# Swapping side chains on a minibinder for an HD-GYP protein

The target is an HD-GYP domain-containing protein from Paenibacillus, and the sequence used here may be just one domain of it. The binding site is a patch of greasy helical surface, bordered by loops and charged side chains.

Target: MSSIQELRNRIEQLEKRNKELSLLLESADELKSGSTETDHPFSISVIHSLVLALDSRDPYTAGHSSRVGLYSLWMARELGMDESECKHFYRAALMHDIGKIGVPDRVLLKKDSLTDEEFQIMISHTTIGARILSKMQPLERMIQATEVAKYHHEKMDGSGYPEGLGGEDIPFCARIVAVSDAFDAITTDRPYAKGRSYKEGVDEIIRCEGTQFDPQVVKAFETVMRSRNYLQDSFESKPFVAPVE

Starting minibinder, 68 residues in three helices: MERFLDDEEFNEFFVEQFIMYFRLRRAGSPDAETLLEAFLRFVNADEEDEEEALEELADFIEELLRRR

Co-folded model of the target and the binder:
């Protein structure tokens, strides 16, 4: 293995880390000024620290939680949440995968298809995440985060997990995060698959409305991505950051 | 949660365990896995076992900090 290849790998890692930090700064900037402290049990900086730690475990998830949080924040505003609601929901969206702490590396980082037993271990991140967040006090301020963590993999047609909820039985905030999570998965590089373009990702979300995703949420998502110029037909390094400006 | 003064102290302890796990994991310490097992035992405890699981987690942390 040449040291040139090792250096290129290191440069790629540093660039991904820099983008993640930029996303967190952009998210902080997009939250409106004024009083930023709410009745939430945790400051935004504490949650960012948890998210960075969680995402550091898998090099292909660097920035995942931050991007899902940002996409979810944009949809929340489009759907009419006020700033107080947005601050709470953004924190919930950031923490949606916190239960991955309880998924062993041999399952979480596996590069091949999961067996049925391994898949059951993987889907447990939803219930583990809900249990983690429900332990935090006071519980009533953690209900939304708990519901997002538990249900963000439910599908409108009832074919999701962990409970097979369908339609409006799925908490609305989990329906939003489901779109953000799926879009990031489509548009981000994976171990044997290159991420698709943002336009291709949006088209895939639209194709799955009514089956996987809530049509109301998909409409908000398309509106947000169009207004932020994400619907260009090219895979470029900076469209995520440049349209925000 | 008789061990903690208020909700903020308990939440802070909880967050610290999460961060400590990733720190130990990065260092390659076998204590990472032991901490995670204790943490998940508490997370998964029902109301009857919750206080005992929390005490076991807290005791492990105190021992870990004494070792440096």
């Amino acid at each position: 293995m040449s040291s040139i290849q090792e250096l290129r790998n290191r440069i790629e890692q540093l660039e991904k880390r820099n983008k993640e930090l930029s996303l967190l700064l952009e998210s902080a900037d997009e939250l409106k000024s004024g009083s930023t402290e709410t009745d939430h049990p945790f400051s935004i900086s504490v949650i960012h620290s948890l998210v960075l730690a969680l995402d550091s475990r898998d090099p292909y998830t660097a920035g995942h939680s931050s991007r899902v949080g940002l996409y979810s924040l944009w949809m929340a505003r489009e759907l009419g949440m006020d700033e107080s609601e947005c601050k709470h929901f953004y924190r919930a969206a950031l923490m949606h995968d916190i239960g991955k702490i309880g998924v062993p590396d041999r399952v979480l980082l596996k590069k091949d298809s999961l067996t049925d037993e391994e898949f059951q271990i993987m889907i447990s991140h939803t219930t583990i995440g809900a249990r983690i967040l429900s332990k935090m006090q006071p519980l009533e301020r953690m209900i939304q985060a708990t519901e997002v963590a538990k249900y963000h993999h439910e599908k409108m047609d009832g074919s999701g997990y962990p409970e097979g909820l369908g339609g409006e039985d799925i908490p609305f905030c989990a329906r939003i995060v489901a779109v953000s999570d799926a879009f990031d998965a489509i548009t981000t590089d994976r171990p044997y698959a290159k991420g698709r373009s943002y336009k291709e990702g949006v088209d895939e979300i639209i194709r799955c409305e009514g089956t996987q995703f809530d049509p109301q949420v998909v409409k908000a998502f398309e509106t947000v991505m169009r207004s932020r110029n994400y619907l260009q037909d090219s895979f470029e390094s900076k469209p995520f950051v440049a349209p925000v400006e | 949660m008789e061990r903690f003064l208020d909700d903020e102290e308990f939440n802070e302890f909880f967050v610290e365990q999460f961060i400590m796990y990733f720190r130990l994991r990065r260092a390659g310490s076998p204590d990472a896995e032991t901490l995670l097992e204790a943490f998940l035992r508490f997370v998964n405890a029902d109301e009857e076992d919750e206080e005992e699981a929390l005490e076991e987690l807290a005791d492990f942390i105190e021992e870990l900090l004494r070792r440096r």

The binder's first helix lies across the target's L50, I98 and I101, while its second reaches R131, I132 and K135. At each step, a script makes a few swaps in the parent sequence, meaning the best design so far. Every structure and outcome here is a computed prediction, untested by experiment.

## F18D+I19M+F42Y

The binder's F18 rests on the target's L50, I98 and I101, its I19 on S49 and L50, and its F42 on K135. Is it true that this variant binds more poorly than the parent sequence?

Yes, far more poorly by prediction, and no reliable pose emerges. Burying aspartate's charge among greasy side chains is the likeliest problem, though the other swaps may contribute.

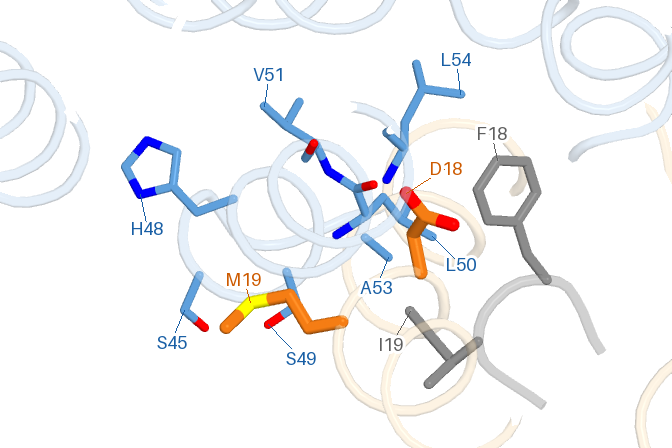
F18D and I19M, overlaid on the parent's pose near the target's S49, L50 and L54, with old side chains gray, new ones orange and target residues blue. Here and below, any dashes link polar atoms that lie close in one sampled model; the discussion ignores those that don't recur across predictions.

## F14I+T34R

The binder's F14 touches the target's I132, K135 and M136, while T34 has no lasting contact. Does predicted binding go down after these swaps?

No, it goes up, and this becomes the parent sequence. Of those target residues, I14 keeps only M136, and R34 finds no regular partner. The contacts don't explain the gain, and neither swap can claim it alone.

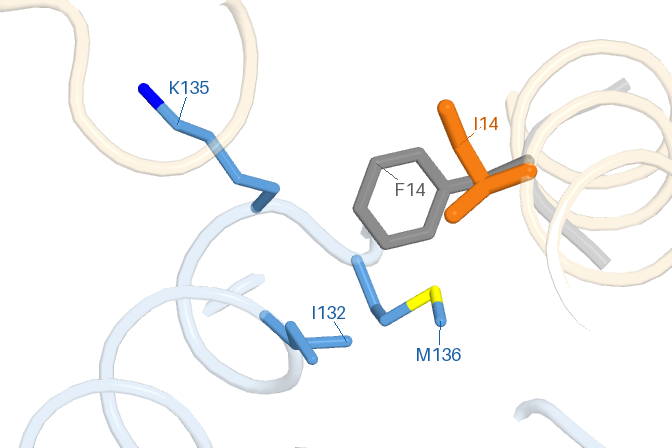
F14I beside the target's I132, K135 and M136.

## N11K+R26E+L36V

The binder's N11 nestles against the target's F42, M136 and Q137, hydrogen bonding to the Q137 backbone. Its R26 grazes S56, and its L36 meets I101. Would passing over this variant mean missing a better binder?

No, predicted binding falls sharply, with no trustworthy pose. Lysine may be unable to reproduce the short amide's fit and hydrogen bond, but the blame could be shared.

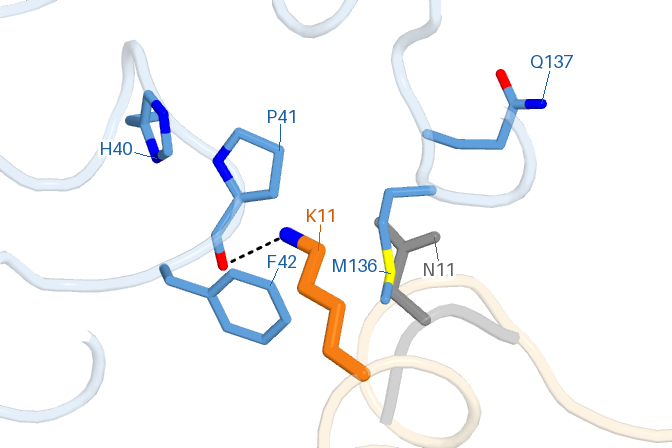
N11K near the target's F42, M136 and Q137.

## V15I+L36V

The binder's V15 sits against the target's F42, V46 and L50, and its L36 against I101. Does binding survive these swaps intact?

No, it is predicted to weaken. V36 still reaches I101, but I15 holds only the target's F42. The pose shifts: the binder's F22 and F39 leave I101, its F10 trades Q137 for K135, and its F18 picks up I132. Even one carbon added here and removed there seems enough to unseat the helices.

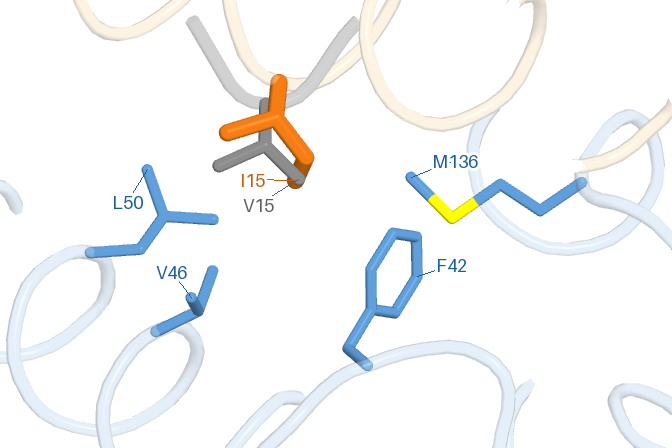
V15I with the target's F42, V46 and L50.

## F18I+F39E

In the parent sequence, F18 covers the target's L50, L54, I98 and I101, and F39 covers I101 and I132. Is the variant the weaker binder?

Yes, by a wide predicted margin. I18 loses L54 but keeps the rest, while E39 loses I132 and only brushes I101. A smaller side chain and a carboxylate probably make poor cover for a patch that suits broad, nonpolar rings.

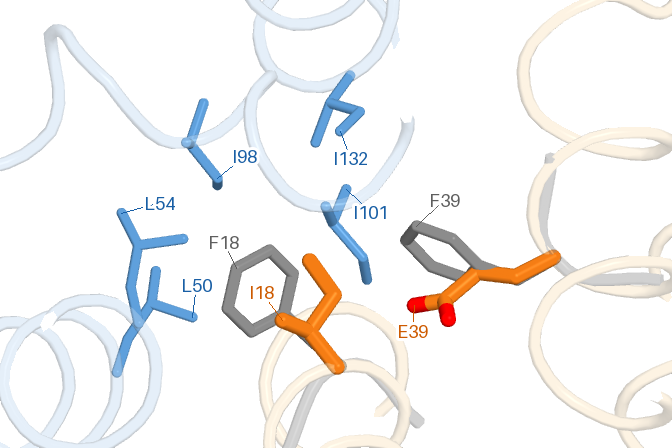
F18I and F39E against the target's L50, L54, I98, I101 and I132.

## Y21W+A45Y

The binder's Y21 leans on the target's I101, and its loop residue A45 hydrogen bonds through its backbone to K135. Does predicted binding drop with these swaps?

Yes, steeply, leaving no dependable pose. Both swaps add bulk, so crowding beside I101 or distortion of the loop could be responsible.

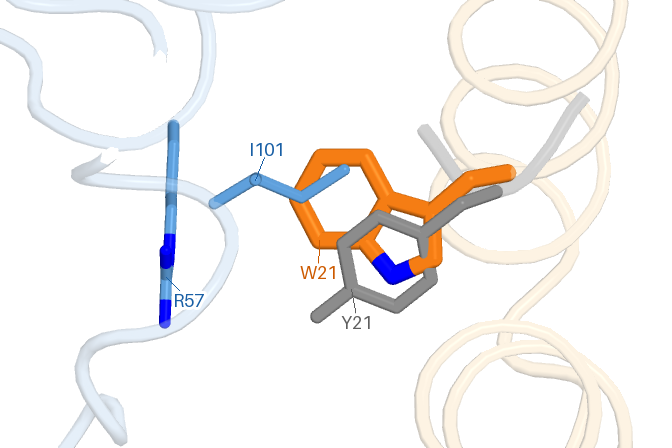
Y21W, overlaid on the parent's pose near the target's R57 and I101.

## R26F+E50A

The binder's R26 just reaches the target's S56, while its E50, on the third helix, lies against K135 in a salt bridge. Would skipping this pair cost us a better binder?

No, predicted binding is far weaker, and the pose is uncertain. Alanine cannot offer K135 a polar side chain, which may matter, as may placing a greasy ring near S56.

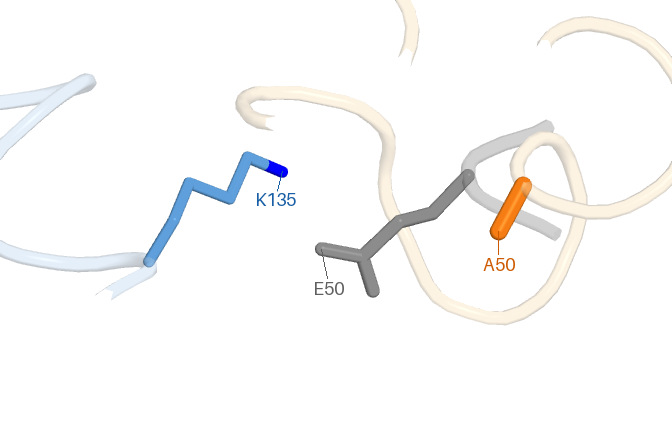
E50A, overlaid on the parent's pose beside the target's K135.

## F10R+I14R+F18V

Along the binder's first helix, F10 contacts the target's Q137, I14 contacts M136, and F18 fills the patch around L50 and I101. Does binding come through intact?

No, it is predicted to weaken drastically, without a credible pose. Adding arginines and shrinking the central side chain probably strips away too much of the helix's hydrophobic face.

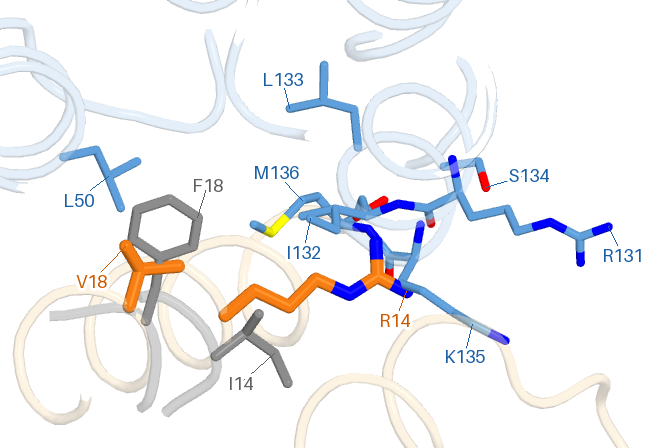
F18V and I14R, overlaid on the parent's pose near the target's L50, I132, K135 and M136.

## Y21W+F42E

The binder's Y21 adjoins the target's I101, and the binder's F42 lies along K135. Does this variant bind worse than the parent sequence?

Yes, much worse in the prediction, and no convincing pose appears. Glutamate might pair with lysine, but it gives up the ring's packing. Y21W has now featured in two large declines, which makes it suspect, though it is never tested alone.

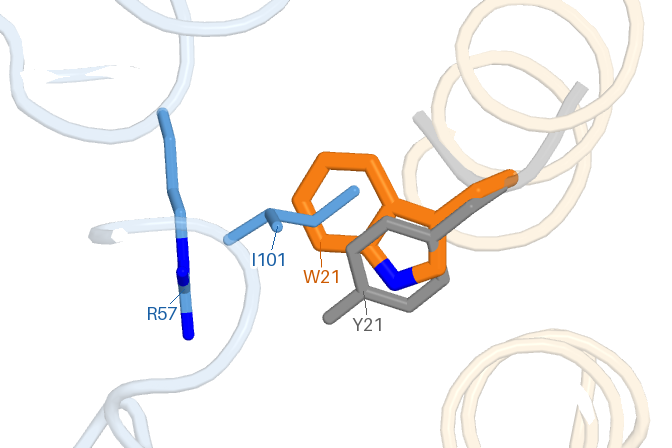
Y21W with the target's R57 and I101.

## R25Y+L40M+E50S

The binder's R25 forms a salt bridge with the target's D105 but also presses against the like-charged R57. Its L40 touches G102, and its E50 pairs with K135. Does predicted binding fall after these swaps?

No, it rises, giving a new parent sequence. Y25 lies against R57 and D105 and hydrogen bonds to D105, plausibly keeping a polar link while relieving repulsion. M40 contacts I128 instead of G102, and S50 hydrogen bonds to K135, so that salt bridge appears dispensable here. The binder's R26 also settles onto S56, and its F42 gains a backbone hydrogen bond to K135. The credit belongs to the swaps as a set.

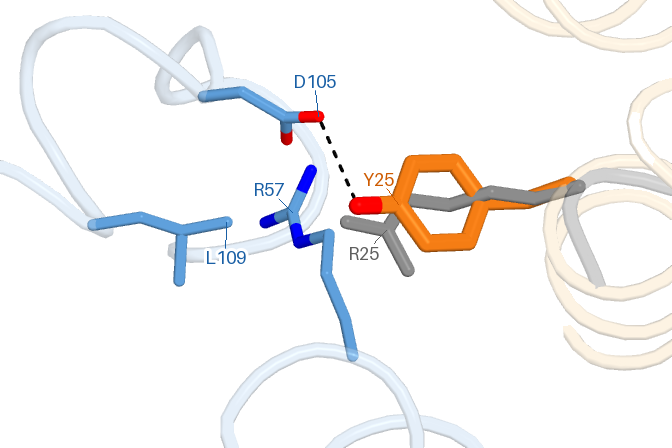
R25Y near the target's R57, D105 and L109.

## R26L+F42E+N44D

The binder's R26 now rests on the target's S56, its F42 holds K135 by packing and a backbone hydrogen bond, and its N44 hydrogen bonds to R131. Would leaving this variant out mean overlooking a better binder?

No, predicted binding plunges, and the pose cannot be trusted. Acids facing R131 and K135 look attractive on paper, but charge may not make up for lost shape. F42E and the loss of R26 each recur among the large declines, always alongside other swaps.

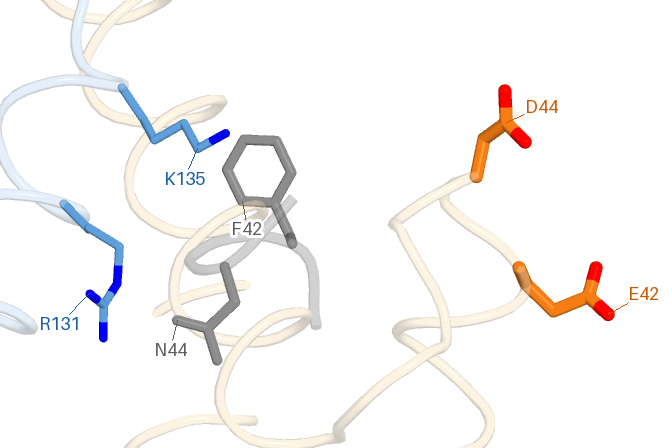
F42E and N44D, overlaid on the parent's pose beside the target's R131 and K135.

## E16D+R23K+R67K

The binder's E16, R23 and R67 make no persistent contact with the target. Does binding survive these swaps intact?

Yes, predicted binding is about the same, and the parent sequence stays. The replacements also remain off the interface and preserve each charge, which probably explains the tolerance.

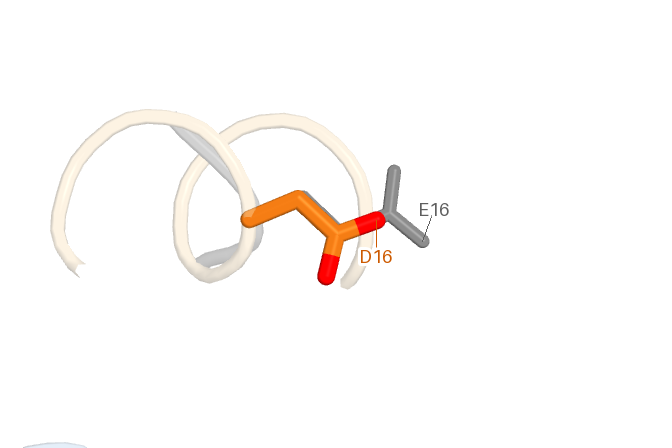
E16D, with no target residue close enough to show.

## I19R+L65A

The binder's I19 touches the target's S49, while L65 has no regular contact. Is the variant a poorer binder than the parent sequence?

Yes, it is predicted to be weaker. R19 hydrogen bonds to S49, and A65 stays clear of the target. However, the binder's N11 loses M136, its R26 loses S56, and its F39 loses I101. The new hydrogen bond may come at the expense of the wider fit.

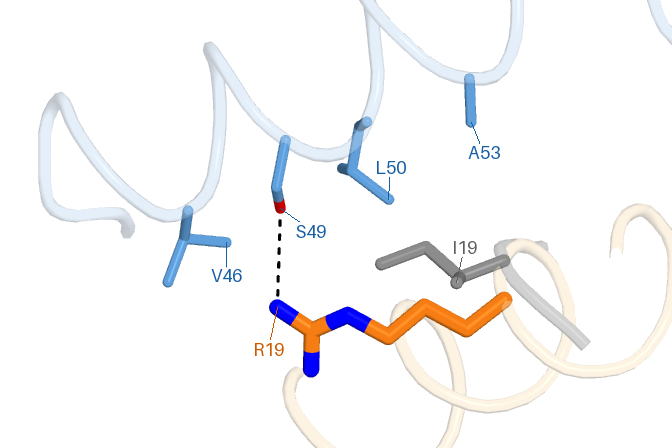
I19R near the target's V46, S49, L50 and A53.

## F10I+E51P+A58I

The binder's F10 sits on the target's Q137, while E51 and A58, in the third helix, have no steady partner on the target. Does predicted binding go down here?

Yes, it declines. I10 leaves Q137 and only skims K135, the binder's I14 gains K135, and its R26 loses S56. P51 and I58 remain off the interface. The missing ring could be the cause, but proline could also disturb the helix next to the binder's S50.

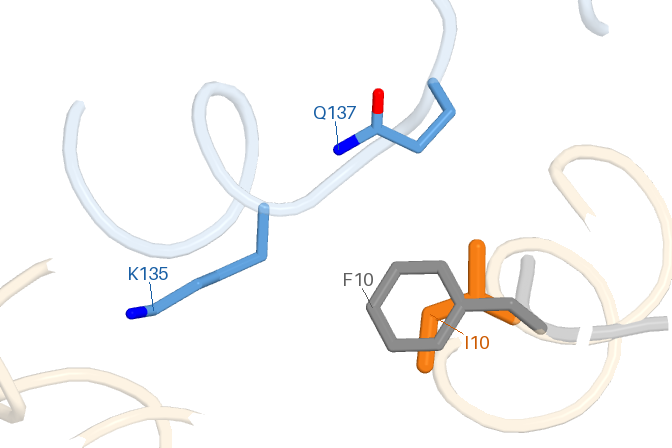
F10I near the target's K135 and Q137, with the old binder overlaid on the new pose.

## A38V+L65A

Neither A38 nor L65 of the binder keeps in contact with the target. Would setting this pair aside mean missing a better binder?

No, predicted binding is roughly level, so the parent sequence stays. Neither new residue engages the target, although the binder's M40 picks up G102. Since L65A is tolerated here, I19R looks the likelier cause of the decline with I19R+L65A.

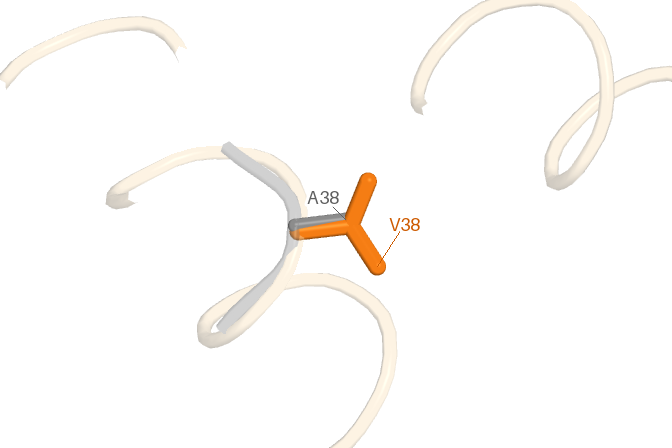
A38V, with no target residue near enough to draw.

## The resulting design

The best design carries F14I+T34R and R25Y+L40M+E50S. It is predicted to bind better than the starting sequence, and its interface is modelled with confidence.

Final sequence: MERFLDDEEFNEFIVEQFIMYFRLYRAGSPDAERLLEAFMRFVNADEEDSEEALEELADFIEELLRRR

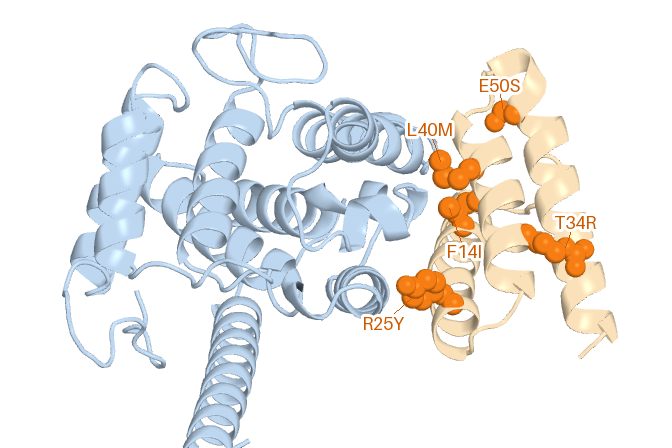
The final complex, with the target pale blue, the binder pale orange and side chains that differ from the start as orange spheres.

## What this target wants

The predictions favor a hydrophobic center, with the binder's aromatic F18, Y21, F22 and F39 gathered around the target's I101 and reaching toward L50, L54, I98 and I132. Compact nonpolar side chains suit binder positions 14, 15 and 19, with leucine at 36 and methionine at 40.

At the rim, they favor well-placed hydrogen bonds: the binder's N11 to the target's Q137 backbone, Y25 to D105, N44 to R131, and S50 and the backbones of 42 and 45 to K135. The best design also keeps rings at 10 and 42 and arginine at 26.

Because swaps always come in groups, the warnings are inferences. The predictions argue against shrinking F18, putting charge at binder positions 18, 19, 39 or 42, and adding bulk at 15, 21 or 45. Conservative swaps away from the interface are expected to change little.